Q: The target is a bacterial Activator of Hsp90 ATPase homologue 1/2-like C-terminal domain-containing protein.

Target sequence: MQNSIEIHALVASDTKKVWDYYTNPIHITKWNFADPSWHCPSAKVNLTKGGTYLARMEAKDGSFGFDFEAIFDEIKEFQFFSYTMTDQRKVTVTFLDNQSNTEVIVKFEPENENPIEMQKDGWQSILNNFKQYVETHS

Starting minibinder: QNKIALRSALAEFVMFKPDYEKYMEKYGLSDELLKLARRVVALAKDGSEESFELFREFMRKYKKKLKEKQ

Backbone model:
Amino acid sequence: MQNSIEIHALVASDTKKVWDYYTNPIHITKWNFADPSWHCPSAKVNLTKGGTYLARMEAKDGSFGFDFEAIFDEIKEFQFFSYTMTDQRKVTVTFLDNQSNTEVIVKFEPENENPIEMQKDGWQSILNNFKQYVETHS
Amino acid sequence: QNKIALRSALAEFVMFKPDYEKYMEKYGLSDELLKLARRVVALAKDGSEESFELFREFMRKYKKKLKEKQ
């Protein structure tokens, strides 16, 4: 995975909870947006090699929406997984156990149209929303 | 092939627009470029060839502006 963008979050929670909240559709629909003007009304995850990751992404005002789709390539429970999106870009999510905290590292291949900093900031915003969700929910 | 990748890039552009406008303001975008960006967002729902053409035109002009600041 060359020319990847790397983003990070230190989540004040144990790794099993962080993994569950990242991969479980019940939770994914609560955090998988960058800004409150958007929401993720549905998600479906078959967490196995070759399984599908689906999430519906919509602007709340109805101006735009799309389906996020990916296929899992590799899964090591509580440690990492990777998936390939429909445009063939690969993503790897790594969970580093620091006992009371978990560092989540997302590496993704950039697309060629948008500026690199826009892509990094956008993906980081979603990850920050995930961190906030985990840290404020039991 | 190219359409799938272009559609994904457009979706990310639209979804990240609130942060993207703040980023563009940092680089002093002209009123013309801001108007073009808003039109790209407005037409994105259609997935039309027009929306893709506008997106590519915006990106071409924006990337040229970024290059000029180097």
């Amino acid at each position: 995975m060359q020319n990847s963008i790397e983003i990070h979050a230190l989540v004040a929670s144990d790794t099993k909870k962080v993994w569950d909240y990242y991969t479980n559709p019940i939770h994914i629909t609560k955090w998988n947006f960058a800004d409150p003007s958007w929401h993720c009304p549905s998600a479906k995850v078959n967490l196995t090699k070759g399984g599908t990751y689906l999430a519906r992404m919509e602007a709340k005002d109805g101006s735009f929406g799309f389906d996020f789709e990916a296929i899992f390539d590799e899964i090591k429970e509580f440690q990492f997984f990777s998936y390939t999106m429909t445009d063939q870009r690969k993503v790897t999510v790594t969970f580093l156990d620091n006992q009371s905290n978990t560092e989540v590292i997302v590496k993704f291949e950039p697309e060629n149209e948008n500026p690199i900093e826009m892509q990094k900031d956008g993906w980081q915003s979603i990850l920050n929303n995930f961190k906030q969700y985990v840290e404020t929910h039991s | 092939q190219n359409k799938i990748a272009l559609r994904s890039a457009l979706a990310e552009f639209v979804m990240f627009k609130p942060d993207y406008e703040k980023y563009m303001e940092k680089y002093g975008l002209s009123d013309e470029l801001l108007k073009l960006a808003r039109r790209v967002v407005a037409l994105a729902k259609d997935g039309s060839e027009e929306s893709f053409e506008l997106f590519r035109e915006f990106m071409r002009k924006y990337k040229k502006k970024l290059k000029e600041k180097q």

A: All structures and effects on binding here are computed, coming from a structure predictor's assessment of the interface rather than from measurement.

Q: The first trial is F13Q/M59K. Binder F13, in helix 1, only grazes target N114 and M118, while M59, in helix 3, rests against target E113, N114 and P115. What happens?

A: The variant ranks far lower than the starting design, which remains the template, the best design so far. No reliable bound arrangement emerges. Both replacements make a hydrophobic side chain polar, which may cost packing, but their effects cannot be separated.

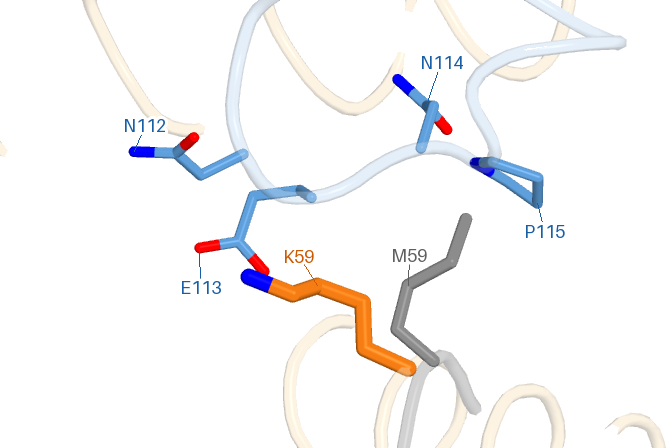
M59K near target N112 to P115, with the variant overlaid on the earlier pose, the old side chain gray, the new one orange and target residues blue. These views use one predicted model apiece and draw its polar contacts as dashes; the discussion ignores those that don't recur across predictions.

Q: What about L6F, in helix 1, where the leucine lies against target E113?

A: It ranks lower. Phenylalanine meets the same E113 and finds no new partner, so the ring probably adds bulk without useful contact.

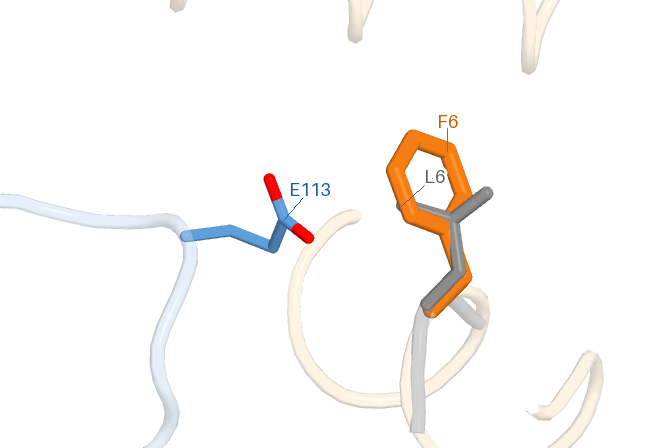
L6F beside target E113.

Q: Binder F16, also in helix 1, sits among target A34, M118, G122, W123 and I126. How does F16M fare?

A: Far lower than the template. Methionine keeps M118 and G122 but loses A34, W123 and I126, and binder S8 comes away from target D87. A slim, flexible chain apparently cannot fill this hydrophobic pocket as the ring does.

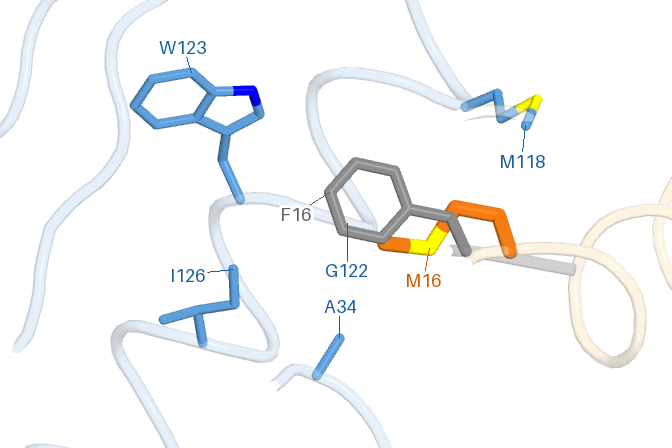
F16M with target A34, M118, G122, W123 and I126.

Q: And F16V, in that same pocket?

A: This too ranks far lower, and the binder's placement becomes uncertain. Valine is hydrophobic but short, which suggests that the pocket needs size and shape as well as a nonpolar surface.

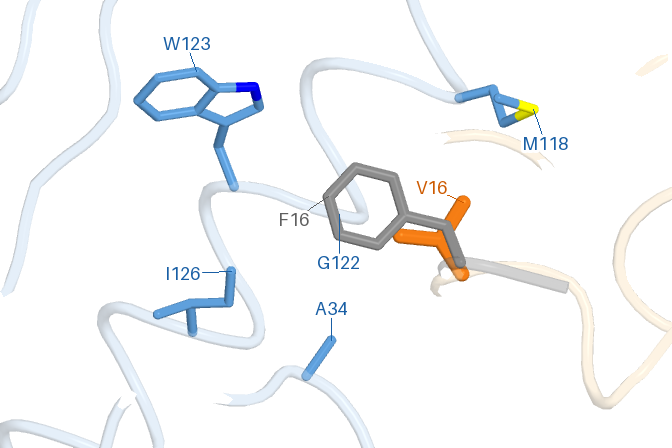
F16V amid target A34, M118, G122, W123 and I126.

Q: Binder E12, in helix 1, forms a salt bridge with target R89 but also lies near the like-charged E111. What does E12K do?

A: It drops far down the ranking, with no dependable complex predicted. Lysine might suit E111, but it would replace the attraction to R89 with repulsion. The salt bridge seems to be the more important relationship.

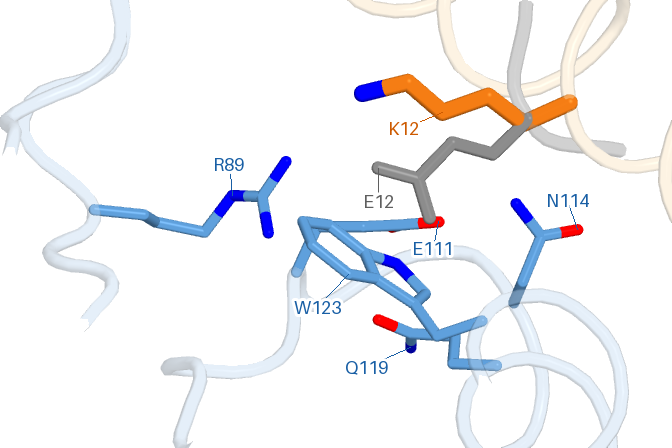
E12K with target R89, E111, N114, Q119 and W123.

Q: V14W/Y20I changes helix 1 in two places. Binder V14 touches target F64, and Y20 leans on target P115 and M118. How does the pair rank?

A: Lower. W14 reaches target W38, S63 and F64 and hydrogen-bonds to S63, whereas I20 has no consistent contact with the target. Losing the tyrosine's packing may outweigh the new contacts, or tryptophan may itself fit poorly.

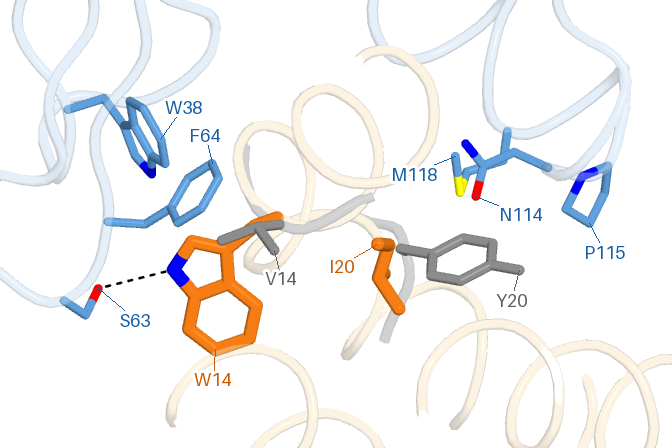
V14W/Y20I with target W38, S63, F64, N114, P115 and M118.

Q: Binder Y23, in helix 1, just brushes target E117 and D121. What comes of Y23K?

A: It ranks higher and becomes the template. K23 forms a salt bridge with D121, so a positive charge likely serves this acidic stretch of target helix better than a loosely held ring. Elsewhere, binder E12 gains a hydrogen bond to target W123, while binder D19 ends up near the like-charged D121.

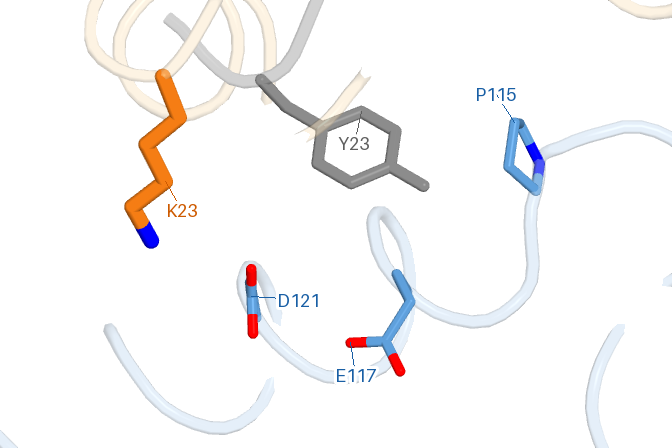
Y23K with target P115, E117 and D121.

Q: Does M24I matter, given that this helix 1 methionine has no lasting contact with the target?

A: The ranking is essentially unchanged, and the template keeps M24. Isoleucine does not engage the target either. Some contacts shift elsewhere, but exchanging these hydrophobic residues away from the interface appears neutral.

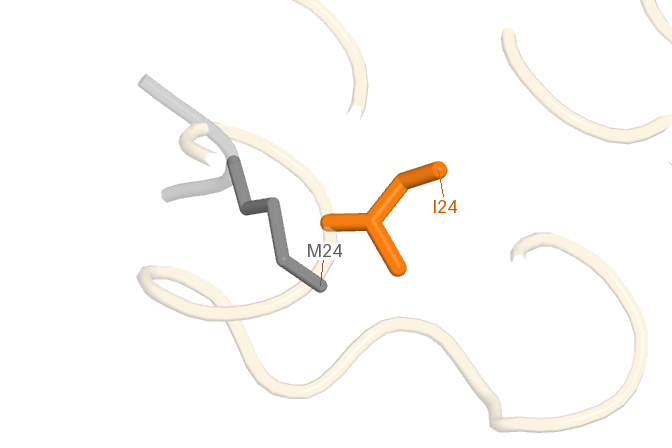
M24I, with no target residue near enough to be drawn.

Q: In helix 3, binder F55 lies against target E113. What is the result of F55K?

A: It ranks far lower, and the prediction settles on no convincing complex. Lysine might have paired with the glutamate, but the ring's flat surface, perhaps also supporting the binder's own fold, seems more valuable.

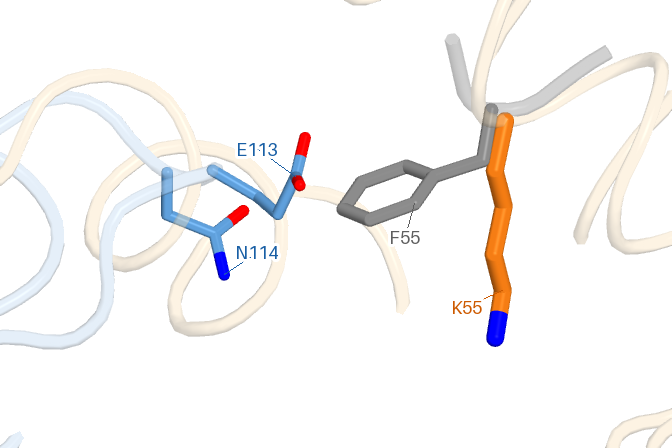
F55K near target E113 and N114, with the variant overlaid on the earlier pose.

Q: And the opposite charge, F55E, beside that same target E113?

A: Again the variant ranks far lower, without a trustworthy placement. Repulsion from E113 could contribute, but since both charges fare badly, the likelier shared cause is trading a ring for a flexible, charged chain.

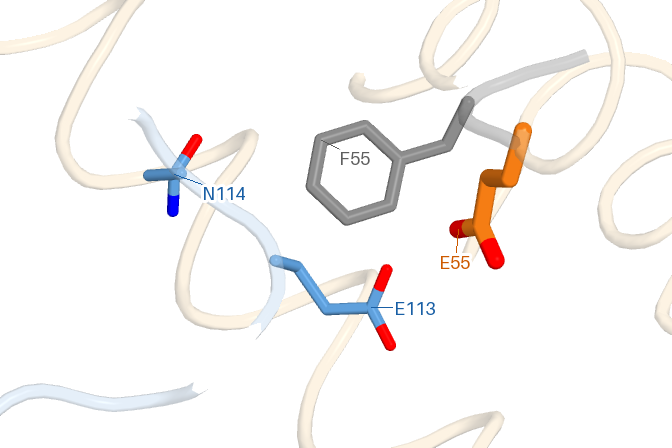
F55E near target E113 and N114, with the variant overlaid on the earlier pose.

Q: Binder A9, in helix 1, nestles against target E111 and E113, with a backbone hydrogen bond to N114. How does A9L compare?

A: It falls far below the template, and the docking is unreliable. The helix runs very close to this target loop, so leucine probably has no room and would push the backbone away from N114.

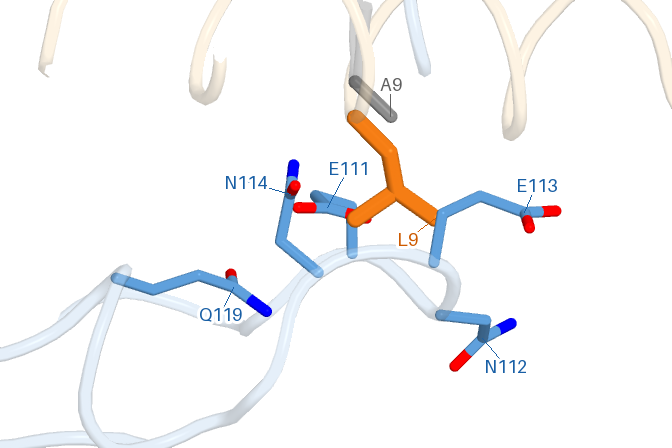
A9L near target E111 to N114 and Q119, with the variant overlaid on the earlier pose.

Q: In the current template, binder F16 contacts target A34, G122, W123 and I126. What about F16Q?

A: Glutamine ranks far lower and leaves the bound arrangement in doubt. It would put a polar amide in a largely nonpolar pocket. Together with methionine and valine, it points to a need for the broad aromatic ring.

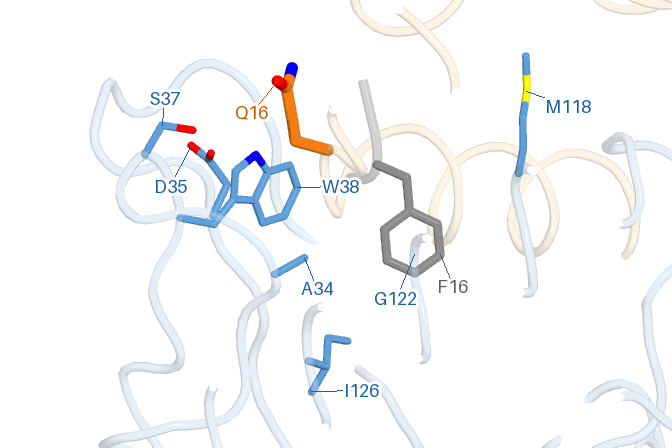
F16Q near target A34, W38, M118, G122 and I126, with the variant overlaid on the earlier pose.

Q: Binder Y27, toward the end of helix 1, lies across target E117, M118 and D121 and hydrogen-bonds to D121. Where does Y27P land?

A: Far lower, with no credible complex. Proline cannot supply those side-chain contacts, and it lacks the backbone NH that a helix normally uses, so local distortion may add to the loss.

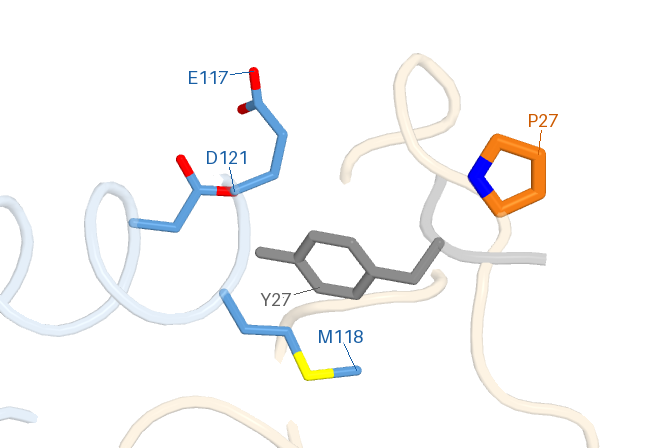
Y27P near target E117, M118 and D121, with the variant overlaid on the earlier pose.

Q: Binder F13 now sits against target N114. What does F13W bring?

A: A far lower ranking. Tryptophan still touches N114, while at a distance binder I4 loses target T86. The contacts do little to explain so large a drop, though the bigger ring may disturb how helix 1 sits.

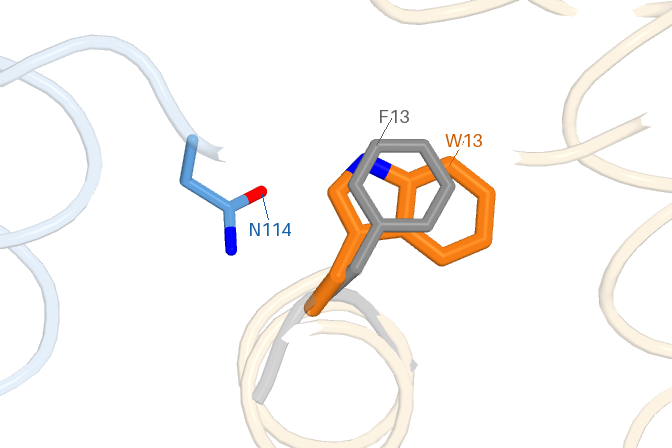
F13W beside target N114.

Q: Binder D19, in helix 1, is close to target D121, another negative charge. How does D19L do?

A: It ranks higher and is carried forward alongside Y23K. Leucine rests against D121, and relief of the charge repulsion is the likely benefit. Binder Y20 also gains contact with target N114 and P115, although the salt bridges from binder K22 to target D35 and from binder K26 to D121 disappear.

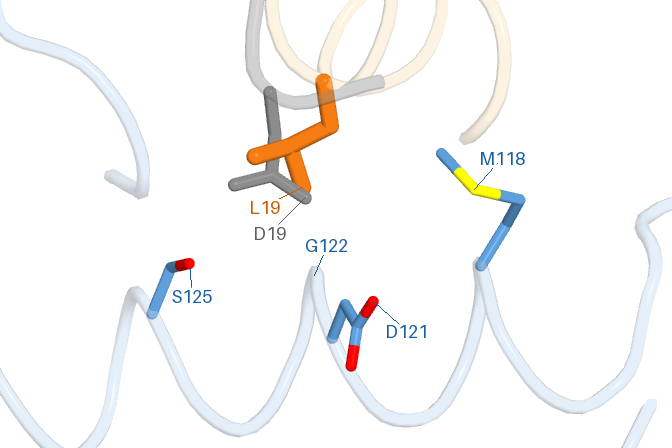
D19L with target M118, D121, G122 and S125.

Q: F55P/R56K alters neighbors in helix 3. Binder F55 touches target E113, and R56 forms a salt bridge with it. What follows?

A: The pair ranks far lower. K56 preserves the salt bridge, but P55 only skims target N114, and binder A11 loses target F64. Proline is the natural suspect, since it removes the ring and can strain the helix, but neither replacement is tested alone.

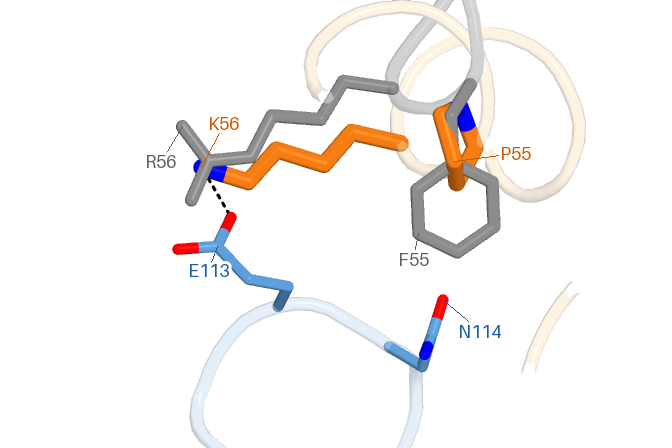
F55P/R56K near target E113 and N114, with the old binder overlaid on the new pose.

Q: What if binder F55, against target E113, takes the replacement F55Y?

A: That ranks lower. Tyrosine keeps E113 and adds a hydrogen bond to target N114, but binder L19 loses target D121, and Y20 loses N114 and P115. The extra hydroxyl may make the ring too long, nudging other contacts apart.

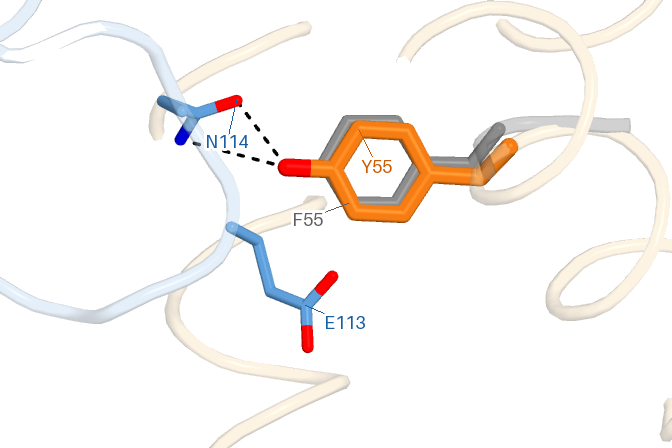
F55Y with target E113 and N114.

Q: F55H/K63E also falls in helix 3. Binder F55 meets target E113, while K63 hydrogen-bonds to that residue's backbone and touches target P115. How does this rank?

A: Higher, and both replacements enter the template. H55 hydrogen-bonds to N114. E63 gives up the backbone bond but stays against P115, which binder M59 now touches too. Binder F16 regains target I126 and K22 regains target D35, while L19 leaves D121.

A compact, mostly neutral ring may reach N114 without tyrosine's extra length. Still, tyrosine also bonds to N114 and ranks lower, and the gain cannot be assigned to either replacement alone.

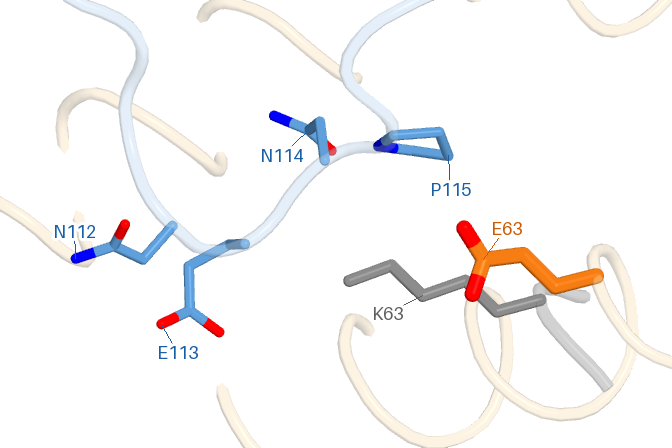
K63E with target N112, E113, N114 and P115.

Q: In S8N/Y62F, binder S8 of helix 1 touches target D87, and Y62 of helix 3 is only faintly in contact with target M118. What is the outcome?

A: The pair ranks about level with the template, which stays as it is. N8 hydrogen-bonds to target T86 and D87, and F62 settles against target P115 and M118. The added contacts bring no clear gain, perhaps because bonds to exposed polar groups merely replace bonds to water.

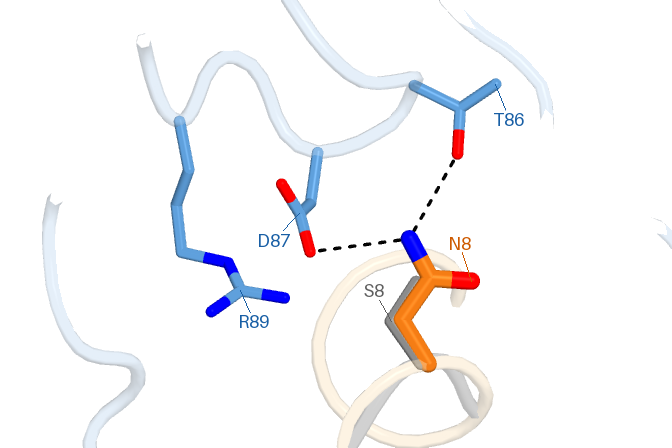
S8N with target T86, D87 and R89.

Q: Which design is best overall?

A: The one carrying D19L/Y23K/F55H/K63E. It ranks far higher than the start, and its interface is predicted with confidence.

Final sequence: QNKIALRSALAEFVMFKPLYEKKMEKYGLSDELLKLARRVVALAKDGSEESFELHREFMRKYEKKLKEKQ

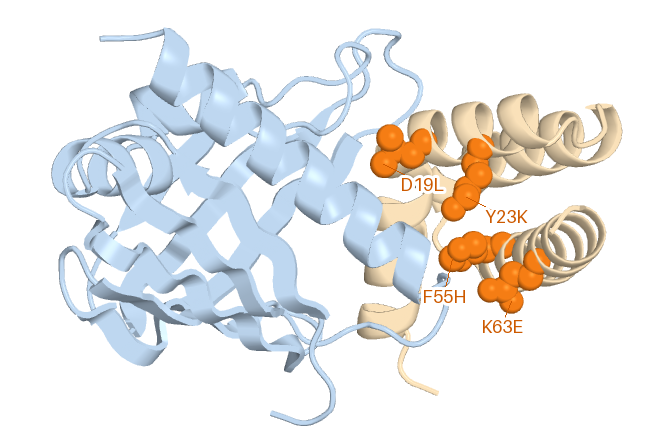
The whole final complex, with the target pale blue, the binder pale orange and side chains that differ from the start as orange spheres.

Q: What does this target want from a binder?

A: The predictions favor an interface carried mainly by helix 1, with phenylalanine at binder position 16 in the pocket of target A34, G122, W123 and I126. They favor a small residue at 9 against the target's E111 to N114 loop, and glutamate at 12 to pair with target R89. Binder A11, V14 and M15 cover the aromatic patch of target W38, F64 and F66, although of these only V14 is varied.

Near the target's acidic E117 and D121, the preference is for uncharged leucine at 19 and lysine at 23, which pairs with E117 in the final model. Helix 3 does best with a compact ring at 55, histidine in combination with E63, while binder R56 pairs with target E113 and M59 rests on target P115.

The predictions argue against extra bulk at binder positions 6, 9 and 13, smaller or polar substitutes for F16, charge reversal at 12, lysine, glutamate or tyrosine at 55, and proline in these helices. An added contact is not in itself a sign of stronger predicted binding.